# Substitutions in a nanobody designed against HypC

The target was the hydrogenase expression/formation protein HypC.

Target sequence: MCLGIPMLVRAVDDSHALCHGRGETRRISLALIEPPPPGSWVLVHLDTARAVLDPAEAAAIDAALDALEAAMTGTPLPDPADDPPPTLPPHLRERLQ

Starting nanobody, numbered sequentially along the chain: QLQLVESGGGLVQPGGSLRLSCEASGFPFDALLKYWYRQAPGKQRELVAFITRFGLAMYADSVKGRFTISRDNAKNTVYLQMNSLRPEDTAIYYCVTSPLLDGETVRYWGKGTPVTVSS

Predicted complex (target, then binder):
């Protein structure tokens, strides 16, 4: 109910979009953002798009929402990998400069 | 190198409050998804709360209304304010982050900070 969910924009008309995500299709207000093209991901809260999301961010939010549901049901999280040395891949380190 | 330093855990009476902190360094703080997980003795790890880079926070039902996740970008720190603590909140609390970069799905875990809620 207070959850923000990632939804895929299917169609846009005037000030609204038809969006699909997490098994739901809803008409979503675009009053708070510049209307994105169909195929974009948006963060939806209270039937309103709050931000445009990169696909990787949408996937991460979806995974977090799954983890919240798993906490309610006791479903195991994926095995925590041994924390590898906290070293960014080289291409990401270059972008920090 | 991404580094996470947790603090603020301890012993507290039921009904009390604690604020956990996690200072992140080695990656642009604004580009991290930020989470708090916990693991009670004999139980599986569970997600407690997470916050998007836009400030939208989401919570497990068990803590909704009592816990607040927040961040301070100037201090590269994410917080978990825990109010109205109960014995069932006793756990090791972990700060967890995910860099939001193309092709990156790795979650980085802190060492954990223990919280005990006991009379």
């Amino acid at each position: 109910m207070c959850l923000g969910i990632p939804m895929l924009v299917r169609a846009v008309d005037d000030s609204h979009a038809l969006c699909h995500g997490r098994g739901e299709t809803r008409r979503i207000s675009l009053a708070l953002i510049e209307p994105p093209p169909p195929g974009s991901w948006v963060l939806v809260h209270l039937d309103t798009a709050r931000a445009v999301l990169d696909p990787a961010e949408a996937a991460a939010i979806d995974a977090a929402l799954d983890a919240l549901e798993a906490a309610m049901t006791g479903t195991p999280l994926p095995d925590p990998a041994d924390d590898p040395p906290p070293t960014l891949p080289p291409h990401l380190r270059e972008r920090l400069q | 190198q991404l580094q996470l330093v947790e603090s603020g855990g301890g012993l507290v009476q039921p009904g009390g409050s604690l604020r956990l902190s996690c200072e992140a360094s080695g990656f642009p703080f604004d580009a991290l998804l930020k989470y708090w997980y916990r693991q009670a003795p004999g139980k599986q790890r569970e997600l407690v709360a997470f916050i998007t880079r836009f400030g939208l926070a989401m919570y497990a039902d068990s803590v909704k209304g009592r816990f607040t996740i927040s961040r301070d970008n100037a201090k590269n720190t994410v917080y978990l304010q825990m109010n109205s603590l109960r014995p069932e909140d006793t756990a090791i609390y972990y700060c967890v982050t995910s860099p939001l970069l193309d092709g990156e799905t790795v979650r980085y875990w802190g060492k954990g900070t223990p919280v005990t809620v006991s009379s």

Every structure and outcome here reflects a computer prediction of the interface, and none was measured in a lab.

## M58N

M58N was predicted to be tolerated, and the starting design remained the running best. In the binder's CDR2, Met58 had rested against target Leu3 and Gly4, whereas the shorter, polar asparagine kept only Leu3. A new salt bridge from binder Asp102 to target Arg95 may have offset the loss.

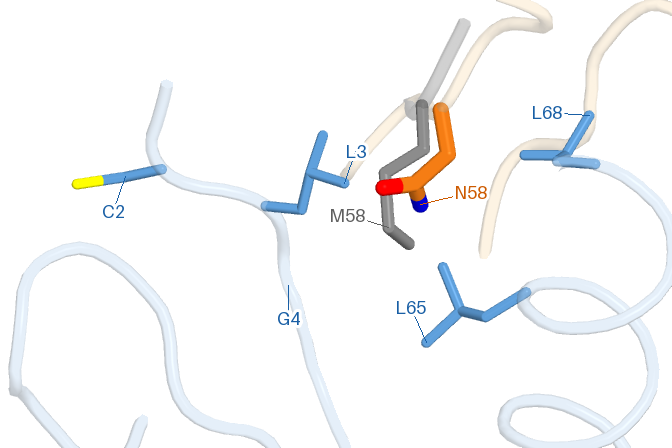
M58N beside target Leu3 and Gly4, with the old side chain gray, the new one orange and target residues blue. Each close-up shows one of several predicted models, with close polar atoms joined by dashes; the description keeps to bonds found in a majority of the models.

## M58L+L100K+L101M

Computed binding fell sharply with M58L+L100K+L101M. Binder Met58 had contacted target Leu3 and Gly4, while Leu100 and Leu101 in CDR3 had met target Glu57 and Leu92, respectively. The mutant could not be placed reliably on HypC, and no single substitution could be blamed.

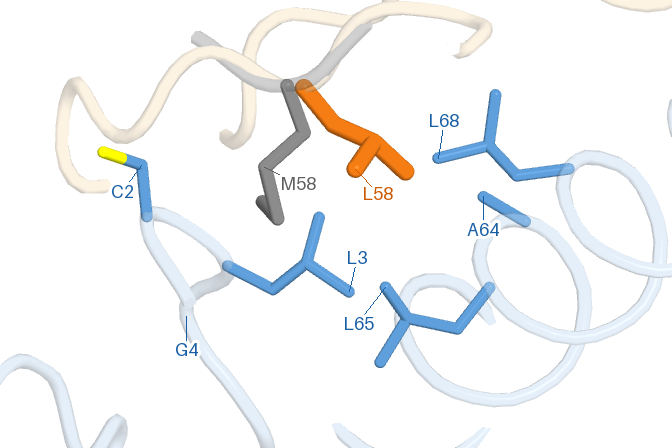
M58L, overlaid on the earlier pose, near target Leu3, Gly4 and Leu65.

## F50L+F54V+Y108R

F50L+F54V+Y108R was expected to be a much weaker binder. In CDR2, Phe50 had covered Ile61, Ala64, Leu65 and Leu68 on a target helix, and Phe54 had met target Ala51, Leu53 and Glu57. CDR3's Tyr108 had leaned on target Pro86. No dependable complex emerged, plausibly because replacing three aromatic rings removed too much nonpolar surface.

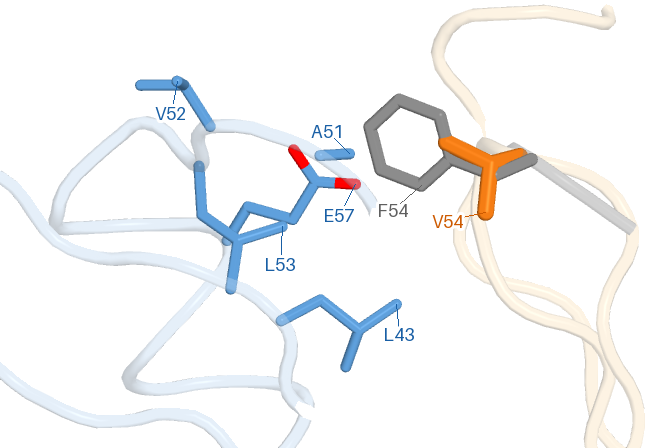
F54V, overlaid on the earlier pose, near target Ala51, Leu53 and Glu57.

## R53Y

R53Y was predicted to be severely damaging. Arg53 in CDR2 had lain against target Glu57 and formed a salt bridge with it; with tyrosine, the binder's placement became uncertain. A neutral ring cannot supply that charge pairing, which suggests that the bridge was an important anchor.

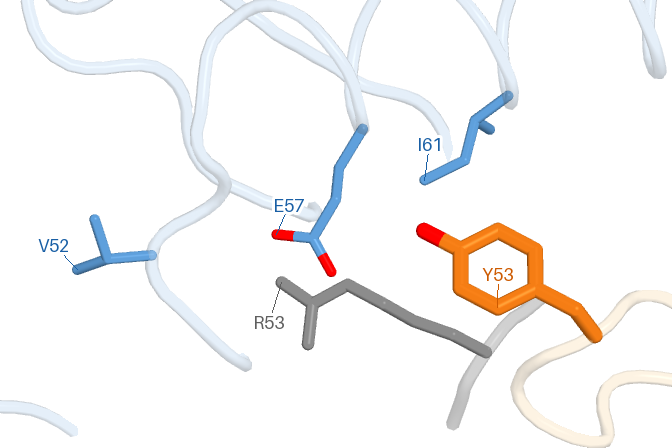
R53Y with target Val52, Glu57 and Ile61.

## E104R

With E104R, computed binding went up, and the mutant became the running best. This CDR3 position only grazed the target, at Pro89 before and Ala56 afterward, so direct contacts did not explain the gain. Trading a negative charge for a positive one may have suited HypC's many acidic residues.

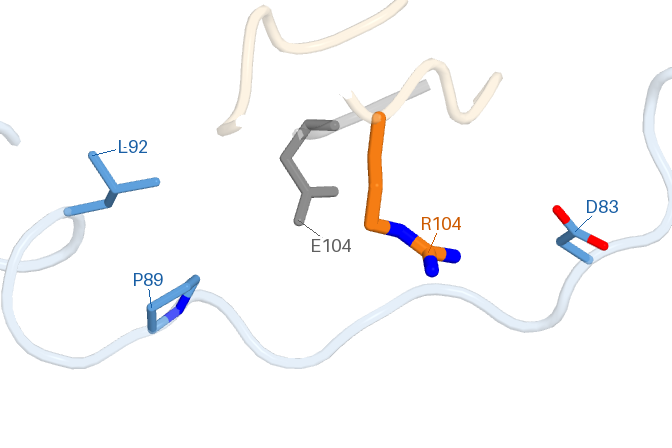
E104R with target Asp83, Pro89 and Leu92.

## L56I+M58N+D102G

L56I+M58N+D102G sent computed binding far down, leaving no credible bound arrangement. In CDR2, Leu56 had covered target Leu43 and His45, and Met58 target Leu3 and Gly4; CDR3's Asp102 had just brushed target Leu92. Since M58N alone had been tolerated in the starting design, the other substitutions or the combination seemed likelier causes.

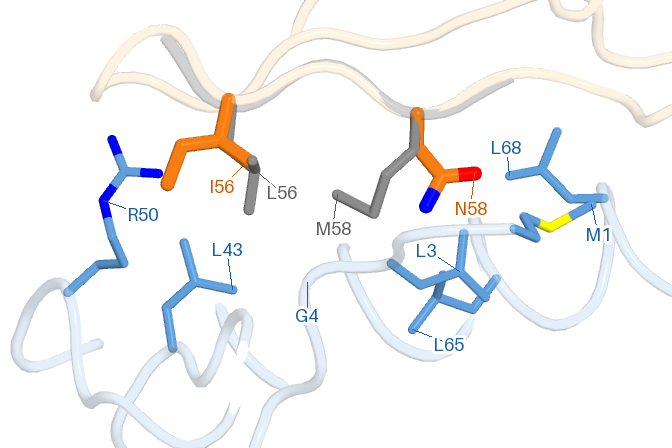
L56I and M58N, overlaid on the earlier pose, near target Leu3, Gly4 and Leu43.

## M58T

The M58T mutant was expected to bind far more weakly. Binder Met58 had sat against target Leu3 and Gly4, but threonine gave no trustworthy complex to compare. Polarity alone was an unlikely cause, given the asparagine result. Threonine branches right next to the backbone, and that shape may fit poorly here.

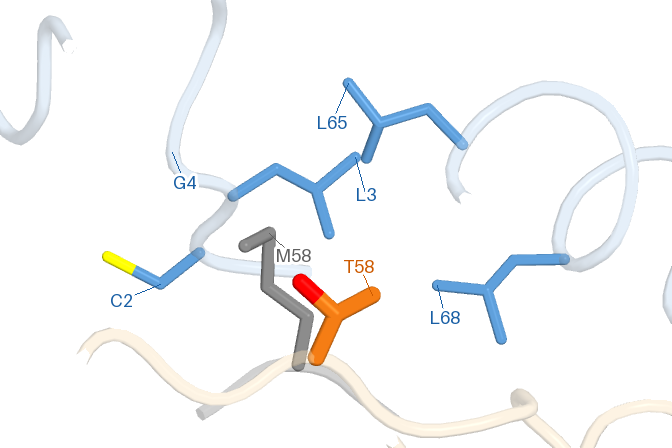
M58T, overlaid on the earlier pose, near target Leu3, Gly4 and Leu68.

## L32I

L32I was predicted to be highly advantageous and joined E104R in the running best. Leu32 in CDR1 had made no consistent target contact, whereas isoleucine settled against target Glu57. Binder Leu33 also gained target Ile61, binder Leu101 gained target Pro89, and binder Leu100 moved from target Glu57 to Asp54. Leucine and isoleucine are the same size, so the different branching probably helped CDR1 and CDR3 seat more snugly.

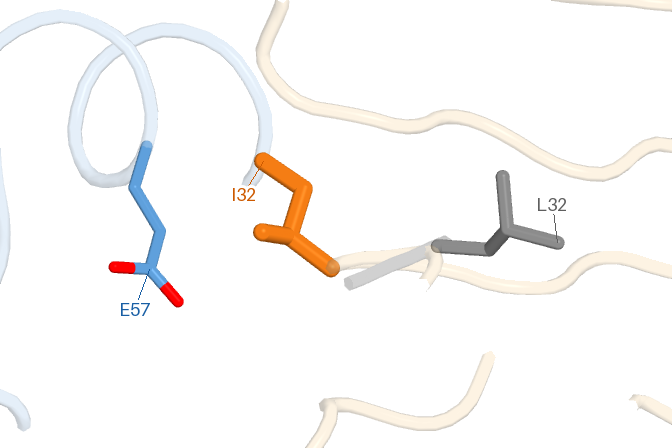
L32I beside target Glu57, with the old binder overlaid on the new pose.

## D30E

D30E left computed binding essentially unchanged and was not kept. Neither acidic side chain at this CDR1 position engaged HypC consistently, and an added contact between binder Pro28 and target Leu88 brought no evident benefit.

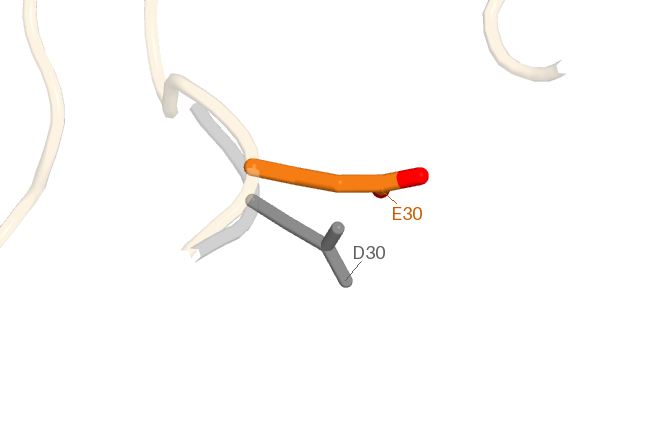
D30E, with no target residue close enough to be drawn.

## I32L+F54H+L101E

I32L+F54H+L101E was predicted to do heavy damage. Restoring the binder's Leu32 gave up that position's contact with target Glu57. Where binder Phe54 had spanned target Leu43, Ala51 and Leu53, histidine kept only Ala51. Binder Leu101 had nestled against target Pro89 and Leu92, but glutamate merely skimmed Pro89, and the whole binder shifted. Undoing L32I probably contributed, and putting polar groups on nonpolar patches may have added to the cost.

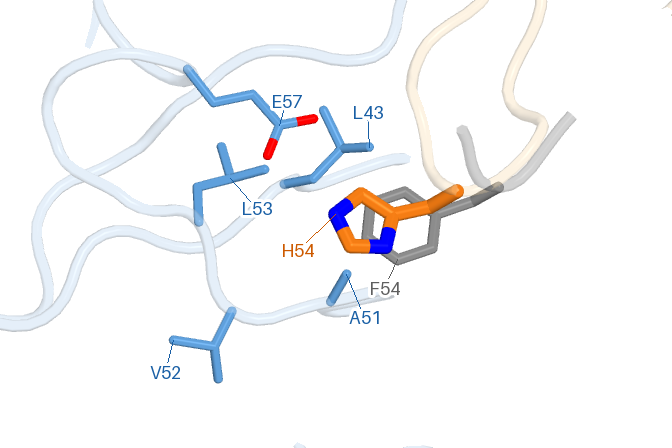
F54H with target Leu43, Ala51 and Leu53.

## L56I+S98E+T105S

Computed binding held level with L56I+S98E+T105S, so the running best stayed. Binder Ile56 preserved leucine's contacts with target Leu43 and His45. In CDR3, Glu98 brushed target Ala60 where serine had made no lasting contact, while Ser105 reduced threonine's hold on target Ala56 and Ala60 to a light touch on Ala60. The result made L56I a less likely sole cause of the drop with L56I+M58N+D102G.

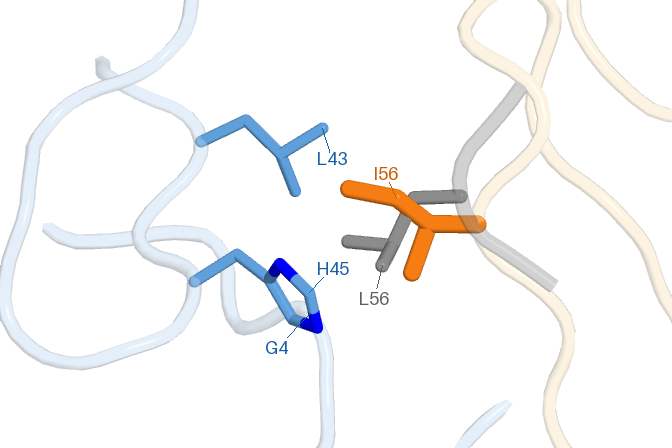
L56I with target Gly4, Leu43 and His45.

## Y108F

Y108F was expected to bind about as well as the running best and was not carried forward. Without its hydroxyl, the CDR3 ring kept target Pro86 but lost Leu88. A salt bridge between binder framework Arg45 and target Asp82 also disappeared, apparently at little cost.

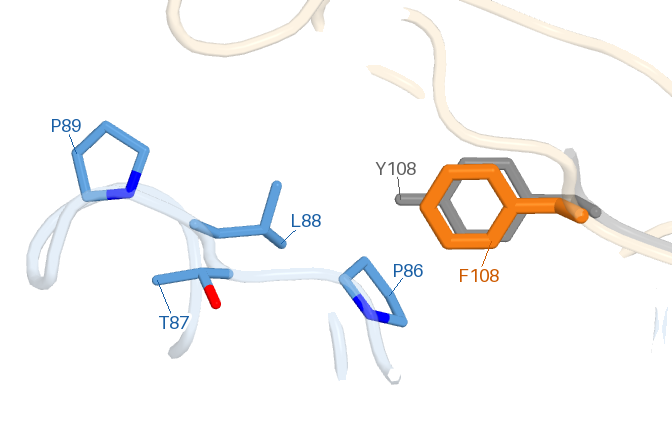
Y108F with target Pro86 and Leu88.

## I32N

I32N lowered computed binding. Binder Ile32 had pressed against target Glu57, while asparagine, like the original leucine, found no stable partner. The position seemed to reward isoleucine's particular shape, perhaps for its fit against the nonpolar stem of the glutamate.

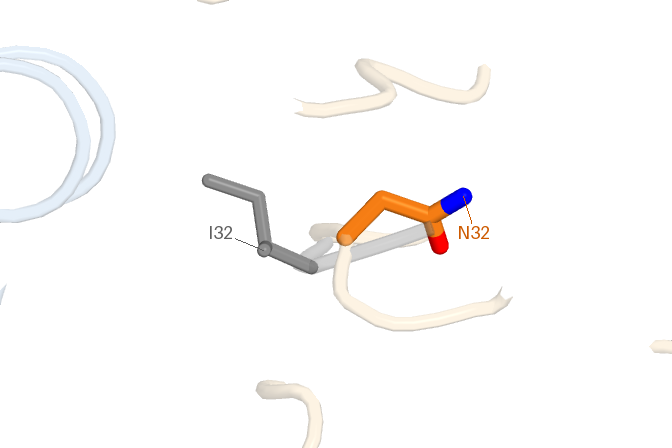
I32N, with the old binder overlaid on the new pose and no target residue near enough to be drawn.

## R104K

R104K was predicted to be tolerated, though the running best retained arginine. Lysine lost the faint contact with target Ala56. Elsewhere, binder Arg107 gained a salt bridge to target Asp83 as binder Arg45 lost its bridge to target Asp82. That either basic residue served at position 104 supported the idea that charge mattered more there than a specific contact.

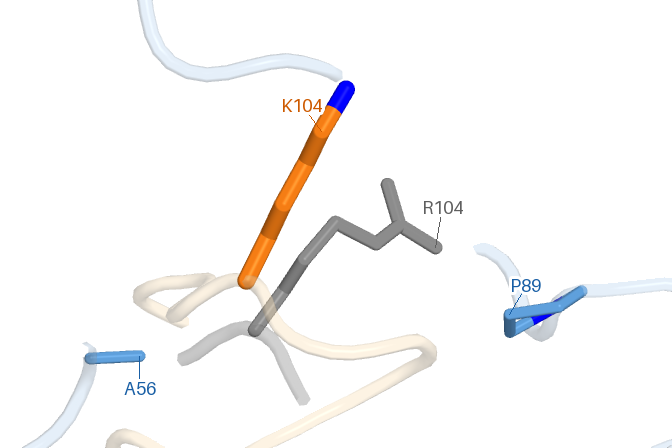
R104K with target Ala56 and Pro89.

## Y35P+F54W+Y108M

For Y35P+F54W+Y108M, computed binding dropped steeply, and no convincing complex formed. Binder Tyr35 had grazed target Ala64, binder Phe54 had covered target Leu43, Ala51 and Leu53, and binder Tyr108 had met target Pro86 and Leu88. Proline might have distorted the backbone, or tryptophan crowded its patch, but neither was tested alone.

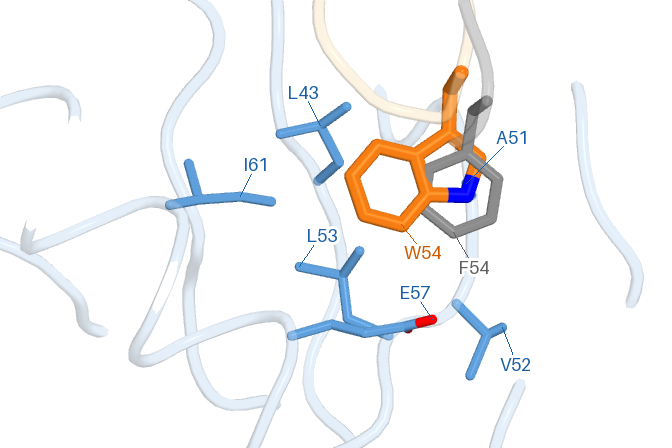
F54W with target Leu43, Ala51 and Leu53.

## R107H

R107H was expected to make a far weaker binder. Arg107 in CDR3 had formed a salt bridge with target Asp79, whereas the shorter, mostly neutral histidine made no persistent contact. Losing positive charge beside this acidic stretch was a plausible cause. The bridge from binder Arg45 to target Asp82 vanished too, but tolerated mutants had also lost it.

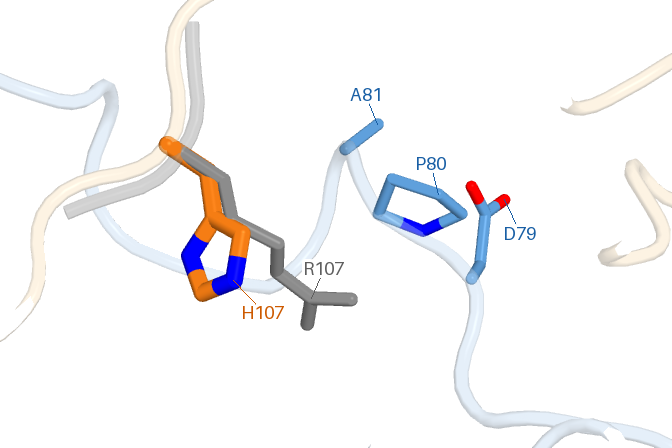
R107H with target Asp79, Pro80 and Ala81.

## Y108I

Y108I made little difference to computed binding and was not adopted. Isoleucine gave up tyrosine's contacts with target Pro86 and Leu88, and binder Arg45, Leu101 and Thr105 each lost an interaction. New contacts from binder Leu2 to target Leu96 and binder Val106 to target Leu88 may have compensated. A ring at position 108 appeared dispensable.

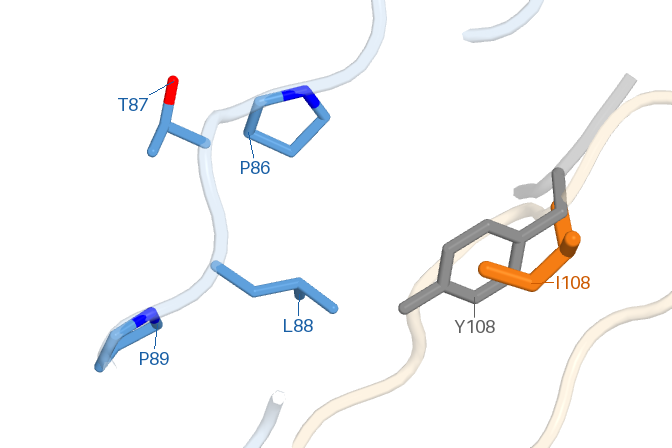
Y108I with target Pro86, Leu88 and Pro89.

## S98E+P99I+R107K

S98E+P99I+R107K was predicted to be advantageous, and all three CDR3 substitutions entered the running best. Binder Glu98 gained a glancing contact with target Ala60, while position 99 had no regular partner before or after. Binder Lys107 exchanged arginine's salt bridge with target Asp79 for a light touch on target Pro84. Binder Arg45 lay against target Pro80 but lost its bridge to Asp82, and binder Thr105 lost target Ala60.

These contacts did not explain the gain or single out a substitution. They did suggest that the bridge to target Asp79 was optional, perhaps because lysine, unlike histidine, kept a full positive charge nearby.

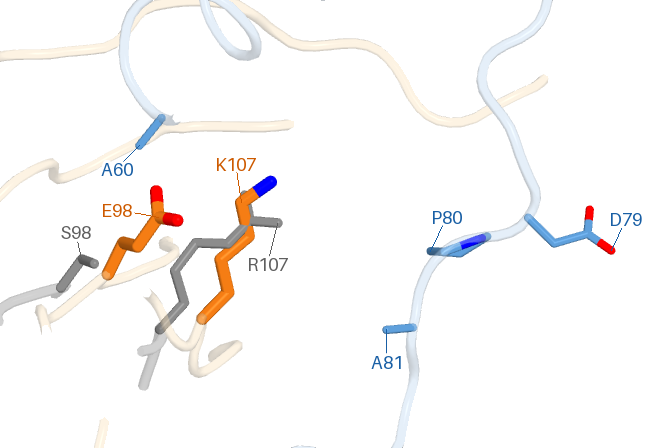
R107K and S98E with target Ala60, Asp79 and Pro80.

## F50M+F54P+G103Q

Computed binding went down with F50M+F54P+G103Q, and the running best stood. Binder Phe50 had covered target Ala64, Leu65 and Leu68, but methionine reached only Ala64. Binder Pro54 lost hold of target Leu43, Ala51 and Leu53, while CDR3's Gln103 brushed target Ala56 as glycine had. Binder Thr52 gained target Leu43, but binder Arg53 no longer lay closely against target Glu57. The lost aromatic coverage seemed the likeliest cause.

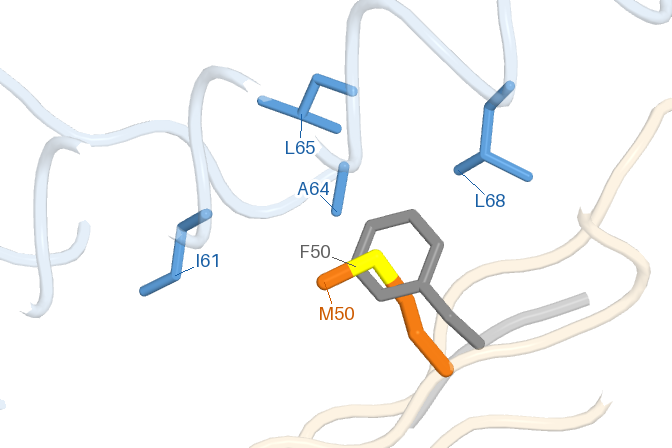
F50M with target Ala64, Leu65 and Leu68.

## L32I+S98E+P99I+E104R+R107K

The best design overall carried L32I+S98E+P99I+E104R+R107K. It was expected to be a much stronger binder than the starting nanobody, and its interface was predicted with confidence.

Final sequence: QLQLVESGGGLVQPGGSLRLSCEASGFPFDAILKYWYRQAPGKQRELVAFITRFGLAMYADSVKGRFTISRDNAKNTVYLQMNSLRPEDTAIYYCVTEILLDGRTVKYWGKGTPVTVSS

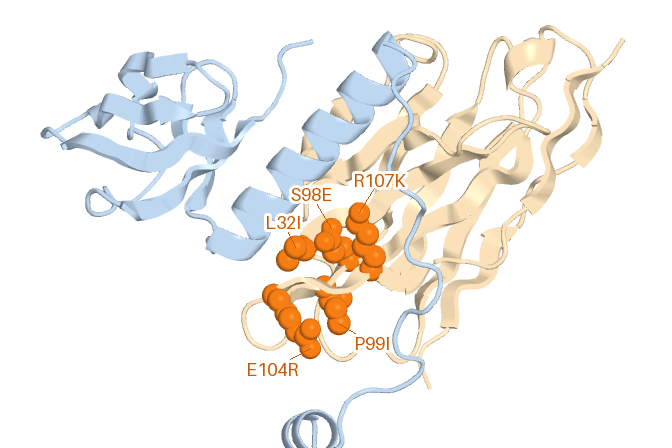
The final complex, with the target pale blue, the binder pale orange and side chains that differ from the start as orange spheres.

## What HypC wants from a binder

The predictions favored broad nonpolar coverage. Binder Leu47 and Phe50 lay on the target helix around Ala64 and Leu68, while binder Phe54 and Leu56 covered the strand surface around target Leu43. Every mutant that replaced either phenylalanine fared worse, although always with other substitutions present.

The clearest evidence centered on target Glu57, where the predictions favored arginine at binder position 53 for a salt bridge and isoleucine at 32 for a close fit. In CDR3 they favored arginine or lysine at 104 and 107, probably for their charge. Binder position 58 accepted methionine or asparagine, and 108 accepted tyrosine, phenylalanine or isoleucine.

The predictions argued against tyrosine at binder position 53, threonine at 58, histidine at 107, and leucine or asparagine at 32, and more tentatively against giving up the phenylalanines at 50 and 54.